User: A glutamate on a loop of my target sits against the backbone of an antibody's CDR-H2. The target is a Sphingobacteriaceae transcriptional regulator with an XRE-family HTH domain, and the binder is an Fv. How do replacements change the fit?

Target sequence: MKIVYQSTYQLIGNNIKRLRKEQGLSQEELANRCERIDRSKISDIENAKEDFMLSTLLEVCAALDQELSVVCSLPSPKATHE

Starting Fv: VH: QVQLTESGPGLVAPSQSLSITCTVSGFSLSFNYMHWVRQPPGKGLEWLVVIGVFGDTYYNSALKSRLSISKDNSKSQVFLKMNSLQTDDTAMYYCARNYSMAYWGQGTTLTVSS VL: DIELTQSPATLSVTPGDSVSLSCRASQSIKKEFHWYQQKSHESPRLLIKYASKLNSGIPSRFSGSGSGTDFTLSINSVETEDFGMYFCQQSKGYPRTFGGGTKLEIK

The two are predicted to dock like this:
Amino acid sequence: MKIVYQSTYQLIGNNIKRLRKEQGLSQEELANRCERIDRSKISDIENAKEDFMLSTLLEVCAALDQELSVVCSLPSPKATHE
Amino acid sequence: QVQLTESGPGLVAPSQSLSITCTVSGFSLSFNYMHWVRQPPGKGLEWLVVIGVFGDTYYNSALKSRLSISKDNSKSQVFLKMNSLQTDDTAMYYCARNYSMAYWGQGTTLTVSS
Amino acid sequence: DIELTQSPATLSVTPGDSVSLSCRASQSIKKEFHWYQQKSHESPRLLIKYASKLNSGIPSRFSGSGSGTDFTLSINSVETEDFGMYFCQQSKGYPRTFGGGTKLEIK
Repeated sequence: MKIVYQSTYQLIGNNIKRLRKEQGLSQEELANRCERIDRSKISDIENAKEDFMLSTLLEVCAALDQELSVVCSLPSPKATHE
Repeated sequence: QVQLTESGPGLVAPSQSLSITCTVSGFSLSFNYMHWVRQPPGKGLEWLVVIGVFGDTYYNSALKSRLSISKDNSKSQVFLKMNSLQTDDTAMYYCARNYSMAYWGQGTTLTVSS
Repeated sequence: DIELTQSPATLSVTPGDSVSLSCRASQSIKKEFHWYQQKSHESPRLLIKYASKLNSGIPSRFSGSGSGTDFTLSINSVETEDFGMYFCQQSKGYPRTFGGGTKLEIK
């Protein structure tokens, strides 16, 4: 993963972690929703340790019931997000 | 706009097979979970099967020997097949989208009768 | 399989009343729990997801609470369009299971 994109990967990882926790899911529980992704991969994505494929991100979005646009966006203030 | 539309034969004789189709629009089957659920007249909901993003499936164990799910991403269609139909398979059949099943079709009625 | 037990089976109320519906899971499902409304001859409509999150487009008179095994749907000041069936559903495991339903009817 190129350093110029590190902040974008961390934004995506932070959003995934936030959405997972809002649903009360452990990393293992989120991974178990997925077909091709294990817990260590979820951890690597959340901590921006991996240059993952777009298909990996799309599967995580599907498992969270979230659109790709939500996962890629700056977080809203809580009062306006909901 | 997300839309799901079920279509099927309506009336089928006992021992025959059901084939129903869920046609979707407003989202891609390539990154959505799809479910089939049925509801006998005047009764509760019974979950049948899920098909995942890459085509992995999980079936209701009570019906697994008779059920088959598949999809065609390019046609935006999900297919349910059920073999060896009996009169107690008479129900409204729904497809639903997402892990939480937030979007449901209108349903298609199957009547299994002589 | 995870069983969901709804109570009461029927709830007769007058418009304007506030009500609560109960659903109990046979084992902990944390917050992987959802409430649906189904009116006569219609498909189920998701009201509350993950025990307490109001689904988009659902009136704020609906609310959900609970975690683990005991869950409650509350309707503040019931309106005439609220009468119908209410189902709970768990997404903790496969098979997905639903409660038997609570009928909300006019008194």

Expert: That glutamate is Glu35, part of a site made of helices and loops. VH also meets target Arg33, Arg36 and the stretch from Leu58 to Glu67, while VL covers Gln23 to Glu29 and shares Arg33. Numbering is sequential along each chain, and residues marked VH or VL belong to the binder. All structures and changes in binding here are predictions, with nothing measured. Each mutant is built on and compared with the running best, initially your starting Fv.

User: What does VH Phe31→Val do in CDR-H1?

Expert: It is predicted to be tolerated, with no real change. Valine rests against target Leu58 as phenylalanine does, so a smaller hydrophobic group seems sufficient here. The running best keeps phenylalanine.

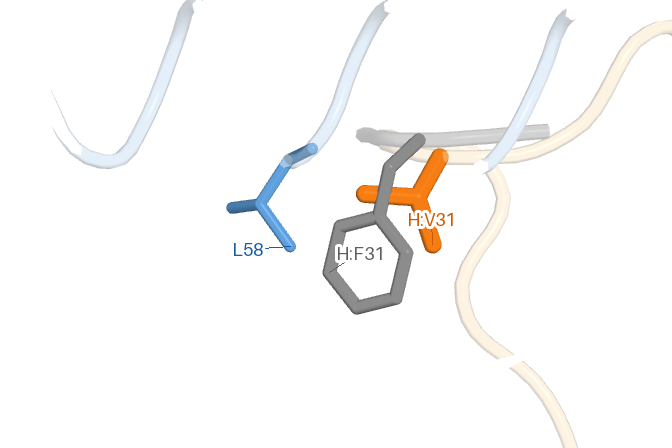
VH Phe31→Val beside target Leu58, with the old side chain gray, the new one orange and target residues blue. Dashes in these pictures mark polar contacts in a single prediction; the text goes by what most predictions agree on, which may be fewer bonds.

User: And VH Phe54→Tyr with VH Tyr99→Val?

Expert: Predicted binding is much weaker, and the complex cannot be modelled reliably. In the running best, VH Phe54 lies against target Glu35, Arg36 and Glu59, and VH Tyr99 against Arg33. The added hydroxyl or the lost ring could be responsible, but there are no trustworthy new contacts to judge by.

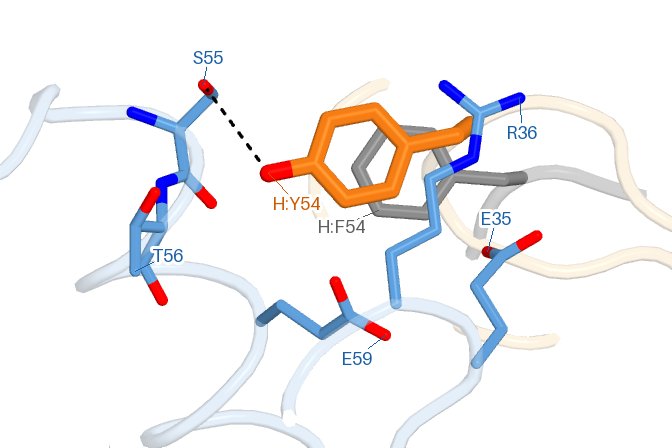
VH Phe54→Tyr with target Glu35, Arg36 and Glu59.

User: What about VL Lys92→Leu in CDR-L3?

Expert: This replacement is predicted to be damaging. The lysine forms a salt bridge with target Glu29, which uncharged leucine cannot do. That is a plausible cause, though the mutant's placement on the target is uncertain.

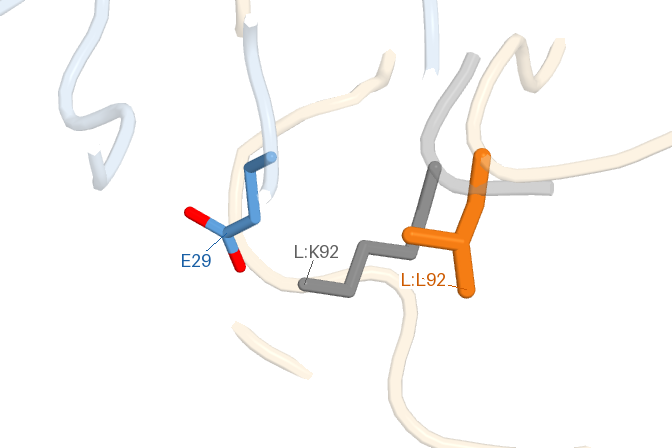
VL Lys92→Leu near target Glu29.

User: How does VL Lys31→Leu fare in CDR-L1?

Expert: Predicted binding is stronger. This lysine only grazes target Gln23, whereas leucine settles against both Gln23 and Gly24. With no salt bridge to lose, a nonpolar side chain probably makes better use of the position. This mutant becomes the running best.

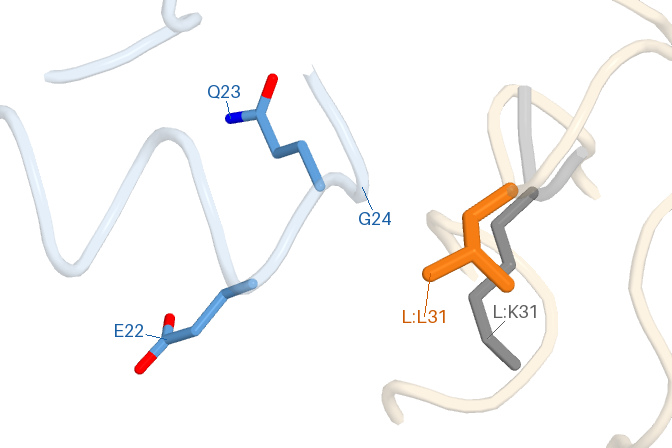
VL Lys31→Leu with target Glu22, Gln23 and Gly24.

User: Suppose VH Asp56→Lys is combined with VH Tyr99→Phe.

Expert: The pair is predicted to be advantageous, and both are carried forward. Lysine gives up the aspartate's salt bridge with target Arg36 but removes a negative charge next to Glu35, while keeping the backbone hydrogen bond and close contact there. Phenylalanine still lies against target Arg33 and bonds through the backbone to Asp65, so the hydroxyl looks dispensable. VL Lys53 also gains contact with target Glu22. Relieved repulsion may help, but neither replacement can be credited separately.

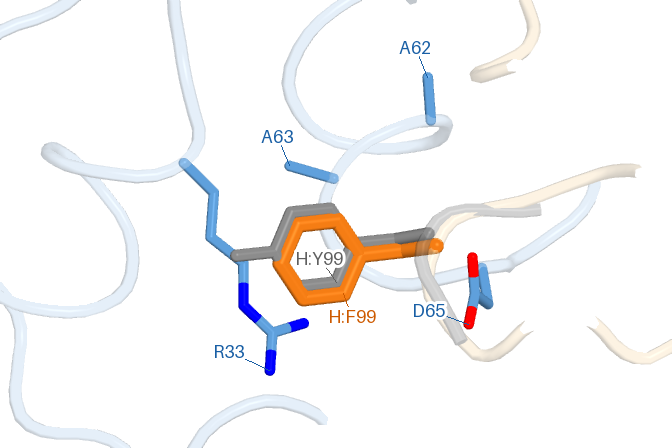
VH Tyr99→Phe among target Arg33, Ala62, Ala63 and Asp65.

User: What happens with VH Tyr33→Gly?

Expert: Predicted binding becomes far weaker. The tyrosine hydrogen-bonds to the backbone of target Arg33 and covers Ala62 and Ala63. Glycine makes no lasting contact, presumably because it has no side chain to span the gap.

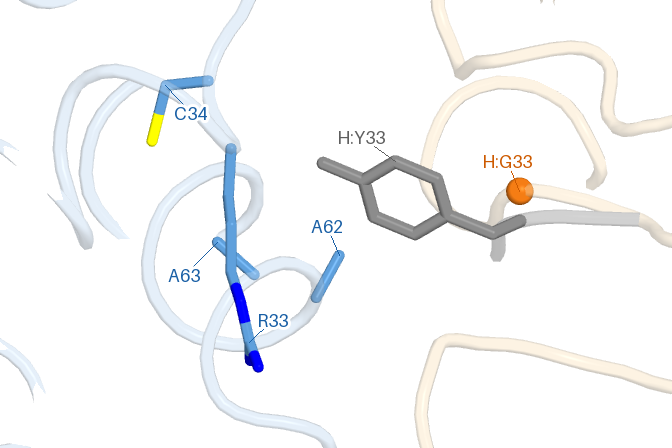
VH Tyr33→Gly facing target Arg33, Ala62 and Ala63.

User: How about VH Gly52→Lys plus VH Phe54→Asn, both in CDR-H2?

Expert: Together they are predicted to be damaging. Lysine turns a glancing contact with target Glu35 into a salt bridge, but asparagine touches only Glu35, leaving Arg36 and Glu59. The backbone hydrogen bonds from VH positions 53, 54 and 56 to Glu35 disappear, as does the contact of VL Leu31 with target Gly24. The new charge pair apparently cannot make up for those losses.

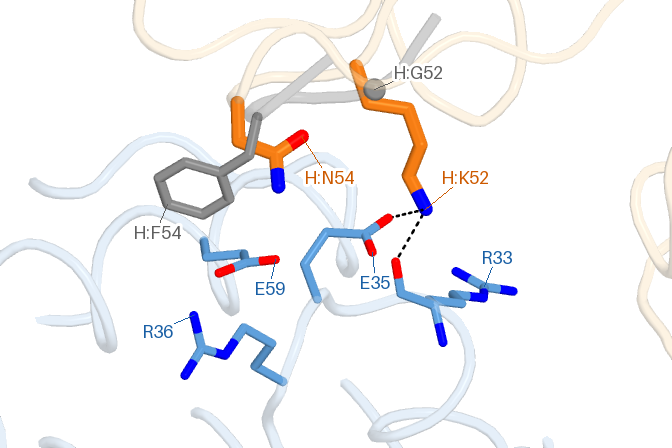
VH Gly52→Lys and VH Phe54→Asn with target Glu35, Arg36 and Glu59.

User: What does VH Asn32→Thr do?

Expert: It gives stronger predicted binding and joins the running best. Asparagine has no persistent target contact, threonine just brushes target Ala62, and VL Lys53 loses its contact with Glu22. These contacts do not explain the gain.

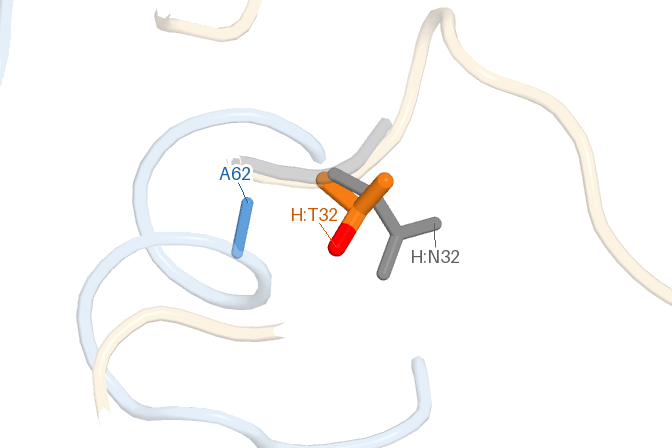
VH Asn32→Thr near target Ala62.

User: And VL Lys92→Leu on this background?

Expert: Here it is predicted to be severely damaging. The salt bridge to target Glu29 goes, and leucine finds no stable partner. CDR-L1 loosens too: VL Lys30 and VL Leu31 lose target Gly24, and VL Glu32 loses Leu25. The bridge may therefore help position the neighbouring loop.

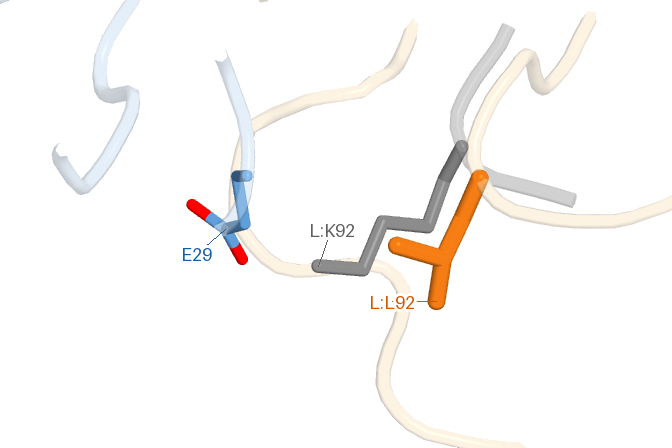
VL Lys92→Leu opposite target Glu29.

User: What about VH Thr32→Leu with VH Lys56→Ser?

Expert: Predicted binding is much weaker. Serine keeps the lysine's contacts with target Glu35 and adds a hydrogen bond, while leucine loses threonine's light touch on Ala62. Elsewhere, VH Tyr33 leaves target Ala63, VH Arg97 loses its salt bridge with Glu67, and VL Tyr50 loses a hydrogen bond to Arg33. The bulkier leucine might shift nearby loops, but serine cannot be ruled out.

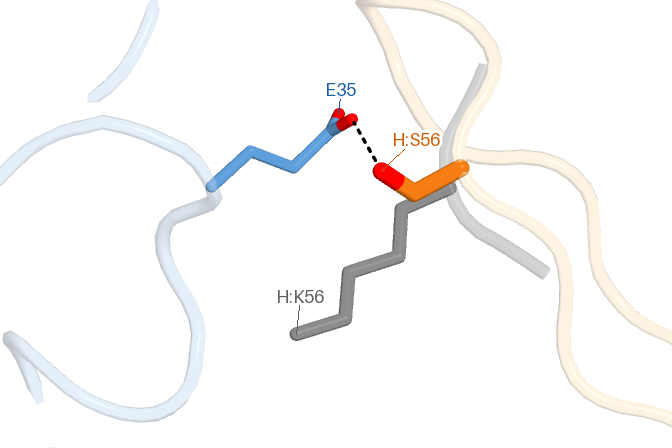
VH Lys56→Ser beside target Glu35.

User: How do VH Gly55→Tyr and VL Leu31→Ile do together?

Expert: They are predicted to be tolerated, without a gain, so neither is kept. VH position 55 goes from skimming target Glu35 to a backbone hydrogen bond with it. Isoleucine covers target Gln23 and Gly24 as leucine does, suggesting that either shape fits.

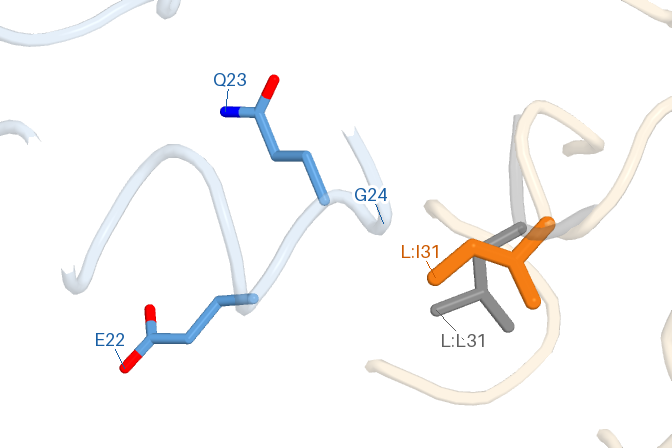
VL Leu31→Ile with target Glu22, Gln23 and Gly24.

User: And VH Arg97→Tyr with VL Lys30→Tyr?

Expert: That combination is predicted to be very damaging. VH position 97 loses its salt bridge to target Glu67 and makes no steady contact instead. VL position 30 trades a salt bridge with Glu29 and a hydrogen bond to the Gly24 backbone for simple contact with Gly24. VL Tyr50 gains a hydrogen bond to target Asp65, but contacts with Gly24, Leu25 and Ala63 slip elsewhere. Removing positive charges that face glutamates is a likely cause.

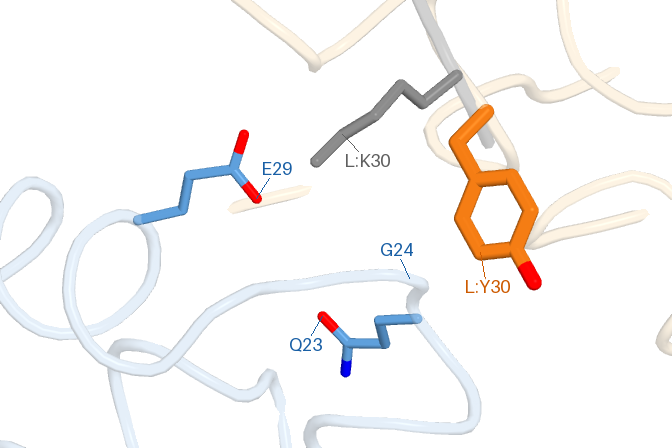
VL Lys30→Tyr with target Gln23, Gly24 and Glu29.

User: What comes of VH Tyr33→Arg with VL Tyr50→Ser?

Expert: Predicted binding is about the same, and the running best stands. Arginine preserves the hydrogen bond to the target's Arg33 backbone, though not the contacts with Ala62 and Ala63. Serine still touches target Gln23 but drops the hydrogen bonds to Gln23 and Arg33. VH Gly55 gains a backbone bond to target Glu35, and VH Arg97 loses its bridge to Glu67. Set beside the glycine mutant, this suggests that reaching the Arg33 backbone matters more than having a ring.

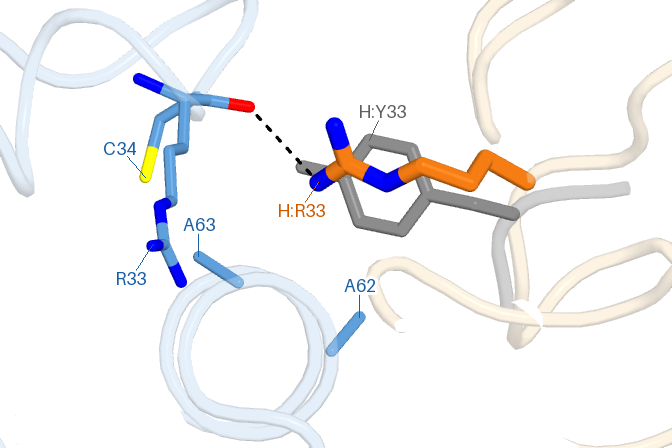
VH Tyr33→Arg facing target Arg33, Ala62 and Ala63.

User: What if VH Phe31→Ile is paired with VL Lys30→Ile?

Expert: Weaker binding is predicted. The VH isoleucine leaves target Leu58 and only grazes Ala62. The VL isoleucine sits loosely by Gly24 and Glu29, without the lysine's hydrogen bond or salt bridge, and a bridge from VL Lys53 to target Glu22 also goes. Since valine is tolerated at VH position 31, the lost lysine is the likelier cause, though it is not isolated.

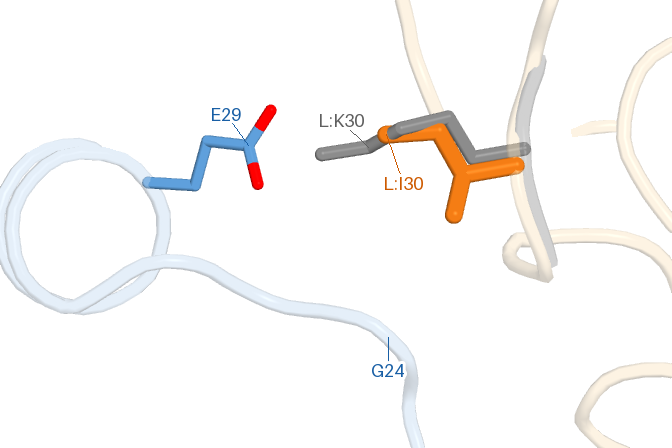
VL Lys30→Ile near target Gly24 and Glu29.

User: What does VH Gly52→Leu do by itself?

Expert: It is predicted to be tolerated, with binding essentially unchanged, and is not adopted. Leucine lies against target Glu35, which glycine hardly reaches. There seems to be room for a side chain, but filling it brings no clear benefit.

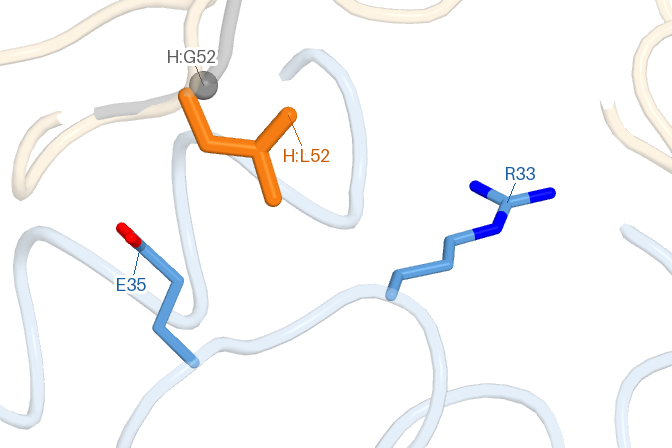
VH Gly52→Leu with target Arg33 and Glu35.

User: And VH Gly52→Leu together with VH Ser100→Thr?

Expert: Predicted binding is stronger, and this mutant becomes the running best. Leucine again meets target Glu35, and threonine keeps serine's backbone and side-chain hydrogen bonds to Asp65. VH Gly55 gains a backbone bond to Glu35, while VH Tyr33 loses target Ala63 and VL Leu31 loses Gln23 and Gly24. Because leucine alone changes little, threonine appears to contribute, by itself or with leucine. Its branched side chain may steady CDR-H3.

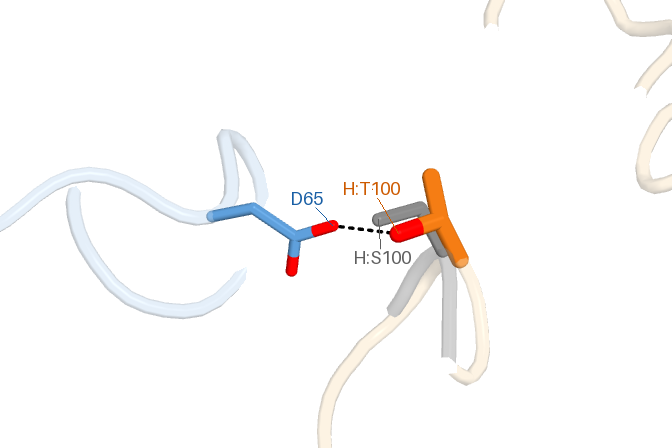
VH Ser100→Thr beside target Asp65.

User: With those in place, what does VL Lys92→Leu do?

Expert: Once more, predicted binding is weaker. Leucine makes no lasting contact in place of the Glu29 salt bridge. VL Glu32 moves away from the like charge of target Glu29 but also loses Leu25. Across backgrounds, this position appears to need its positive charge.

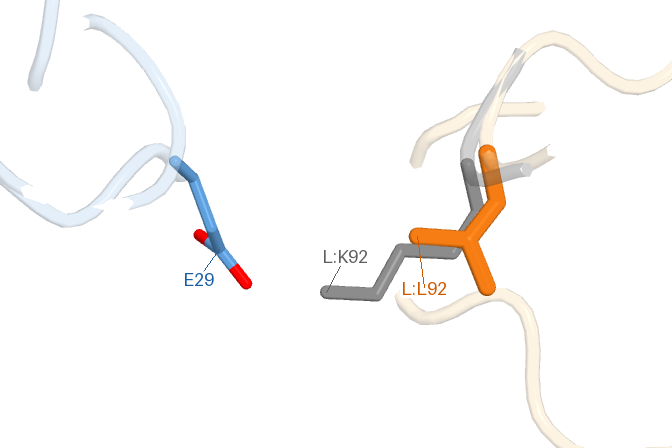
VL Lys92→Leu and target Glu29.

User: How about VH Thr32→Glu with VH Phe99→Glu?

Expert: The pair is predicted to be highly damaging, and no dependable arrangement of the complex emerges. In the running best, the threonine borders target Ala62, while the phenylalanine lies against Arg33 and bonds through the backbone to Asp65. Placing negative charges near an alanine and an aspartate, while removing the ring, is probably unfavorable, but the new contacts are unknown.

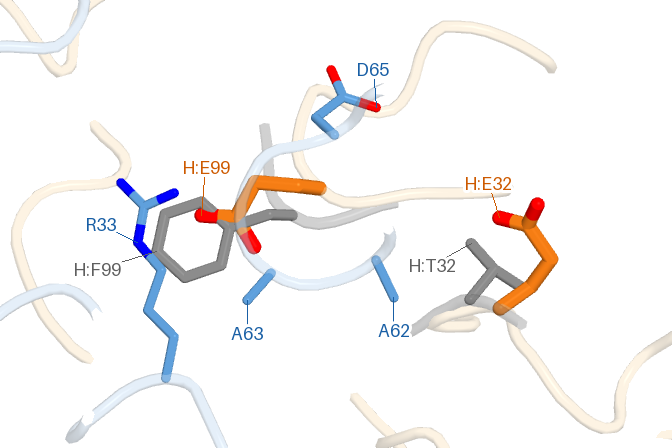
VH Thr32→Glu and VH Phe99→Glu with target Arg33, Ala62, Ala63 and Asp65.

User: Which design is best overall?

Expert: The one carrying VH Asn32→Thr, Gly52→Leu, Asp56→Lys, Tyr99→Phe and Ser100→Thr, plus VL Lys31→Leu. Its predicted binding is much stronger than that of the starting Fv, and its interface is modelled with confidence.

Its sequence: VH: QVQLTESGPGLVAPSQSLSITCTVSGFSLSFTYMHWVRQPPGKGLEWLVVILVFGKTYYNSALKSRLSISKDNSKSQVFLKMNSLQTDDTAMYYCARNFTMAYWGQGTTLTVSS VL: DIELTQSPATLSVTPGDSVSLSCRASQSIKLEFHWYQQKSHESPRLLIKYASKLNSGIPSRFSGSGSGTDFTLSINSVETEDFGMYFCQQSKGYPRTFGGGTKLEIK

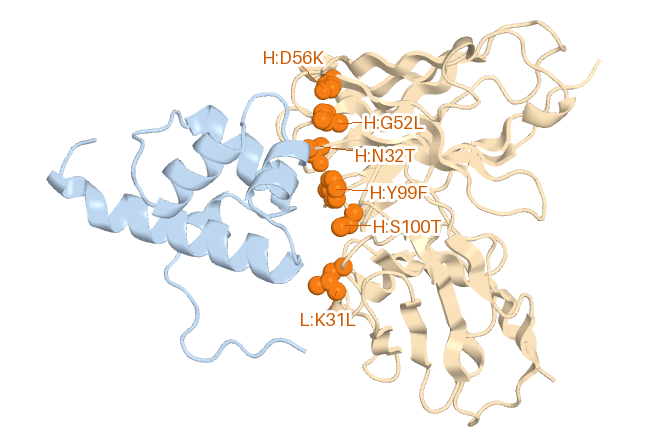
The whole final complex, with the target pale blue, the binder pale orange and side chains that differ from the start as orange spheres.

User: So what does this target want from a binder?

Expert: The predictions favor positive charge facing target Glu29, most clearly from VL Lys92 and probably from VL Lys30. Target Glu35 is held by backbone hydrogen bonds from VH positions 53 to 56, with VH Phe54 spreading onto Arg36 and Glu59. Target Arg33 is met by a salt bridge from VL Glu32, an aromatic ring at VH position 99, and a long hydrogen-bonding side chain at VH position 33 that reaches its backbone. Target Asp65 suits a small hydroxyl-bearing residue at VH position 100, with threonine in the best design.

At the edges, the predictions favor threonine at VH position 32 and leucine or isoleucine at VL position 31, and accept phenylalanine or valine at VH position 31 against target Leu58.

They argue against glycine at VH position 33 and against uncharged replacements for the lysines facing Glu29. On the less certain evidence of paired replacements, they also disfavor changing VH Phe54, removing the ring at VH position 99, or putting leucine or glutamate at VH position 32.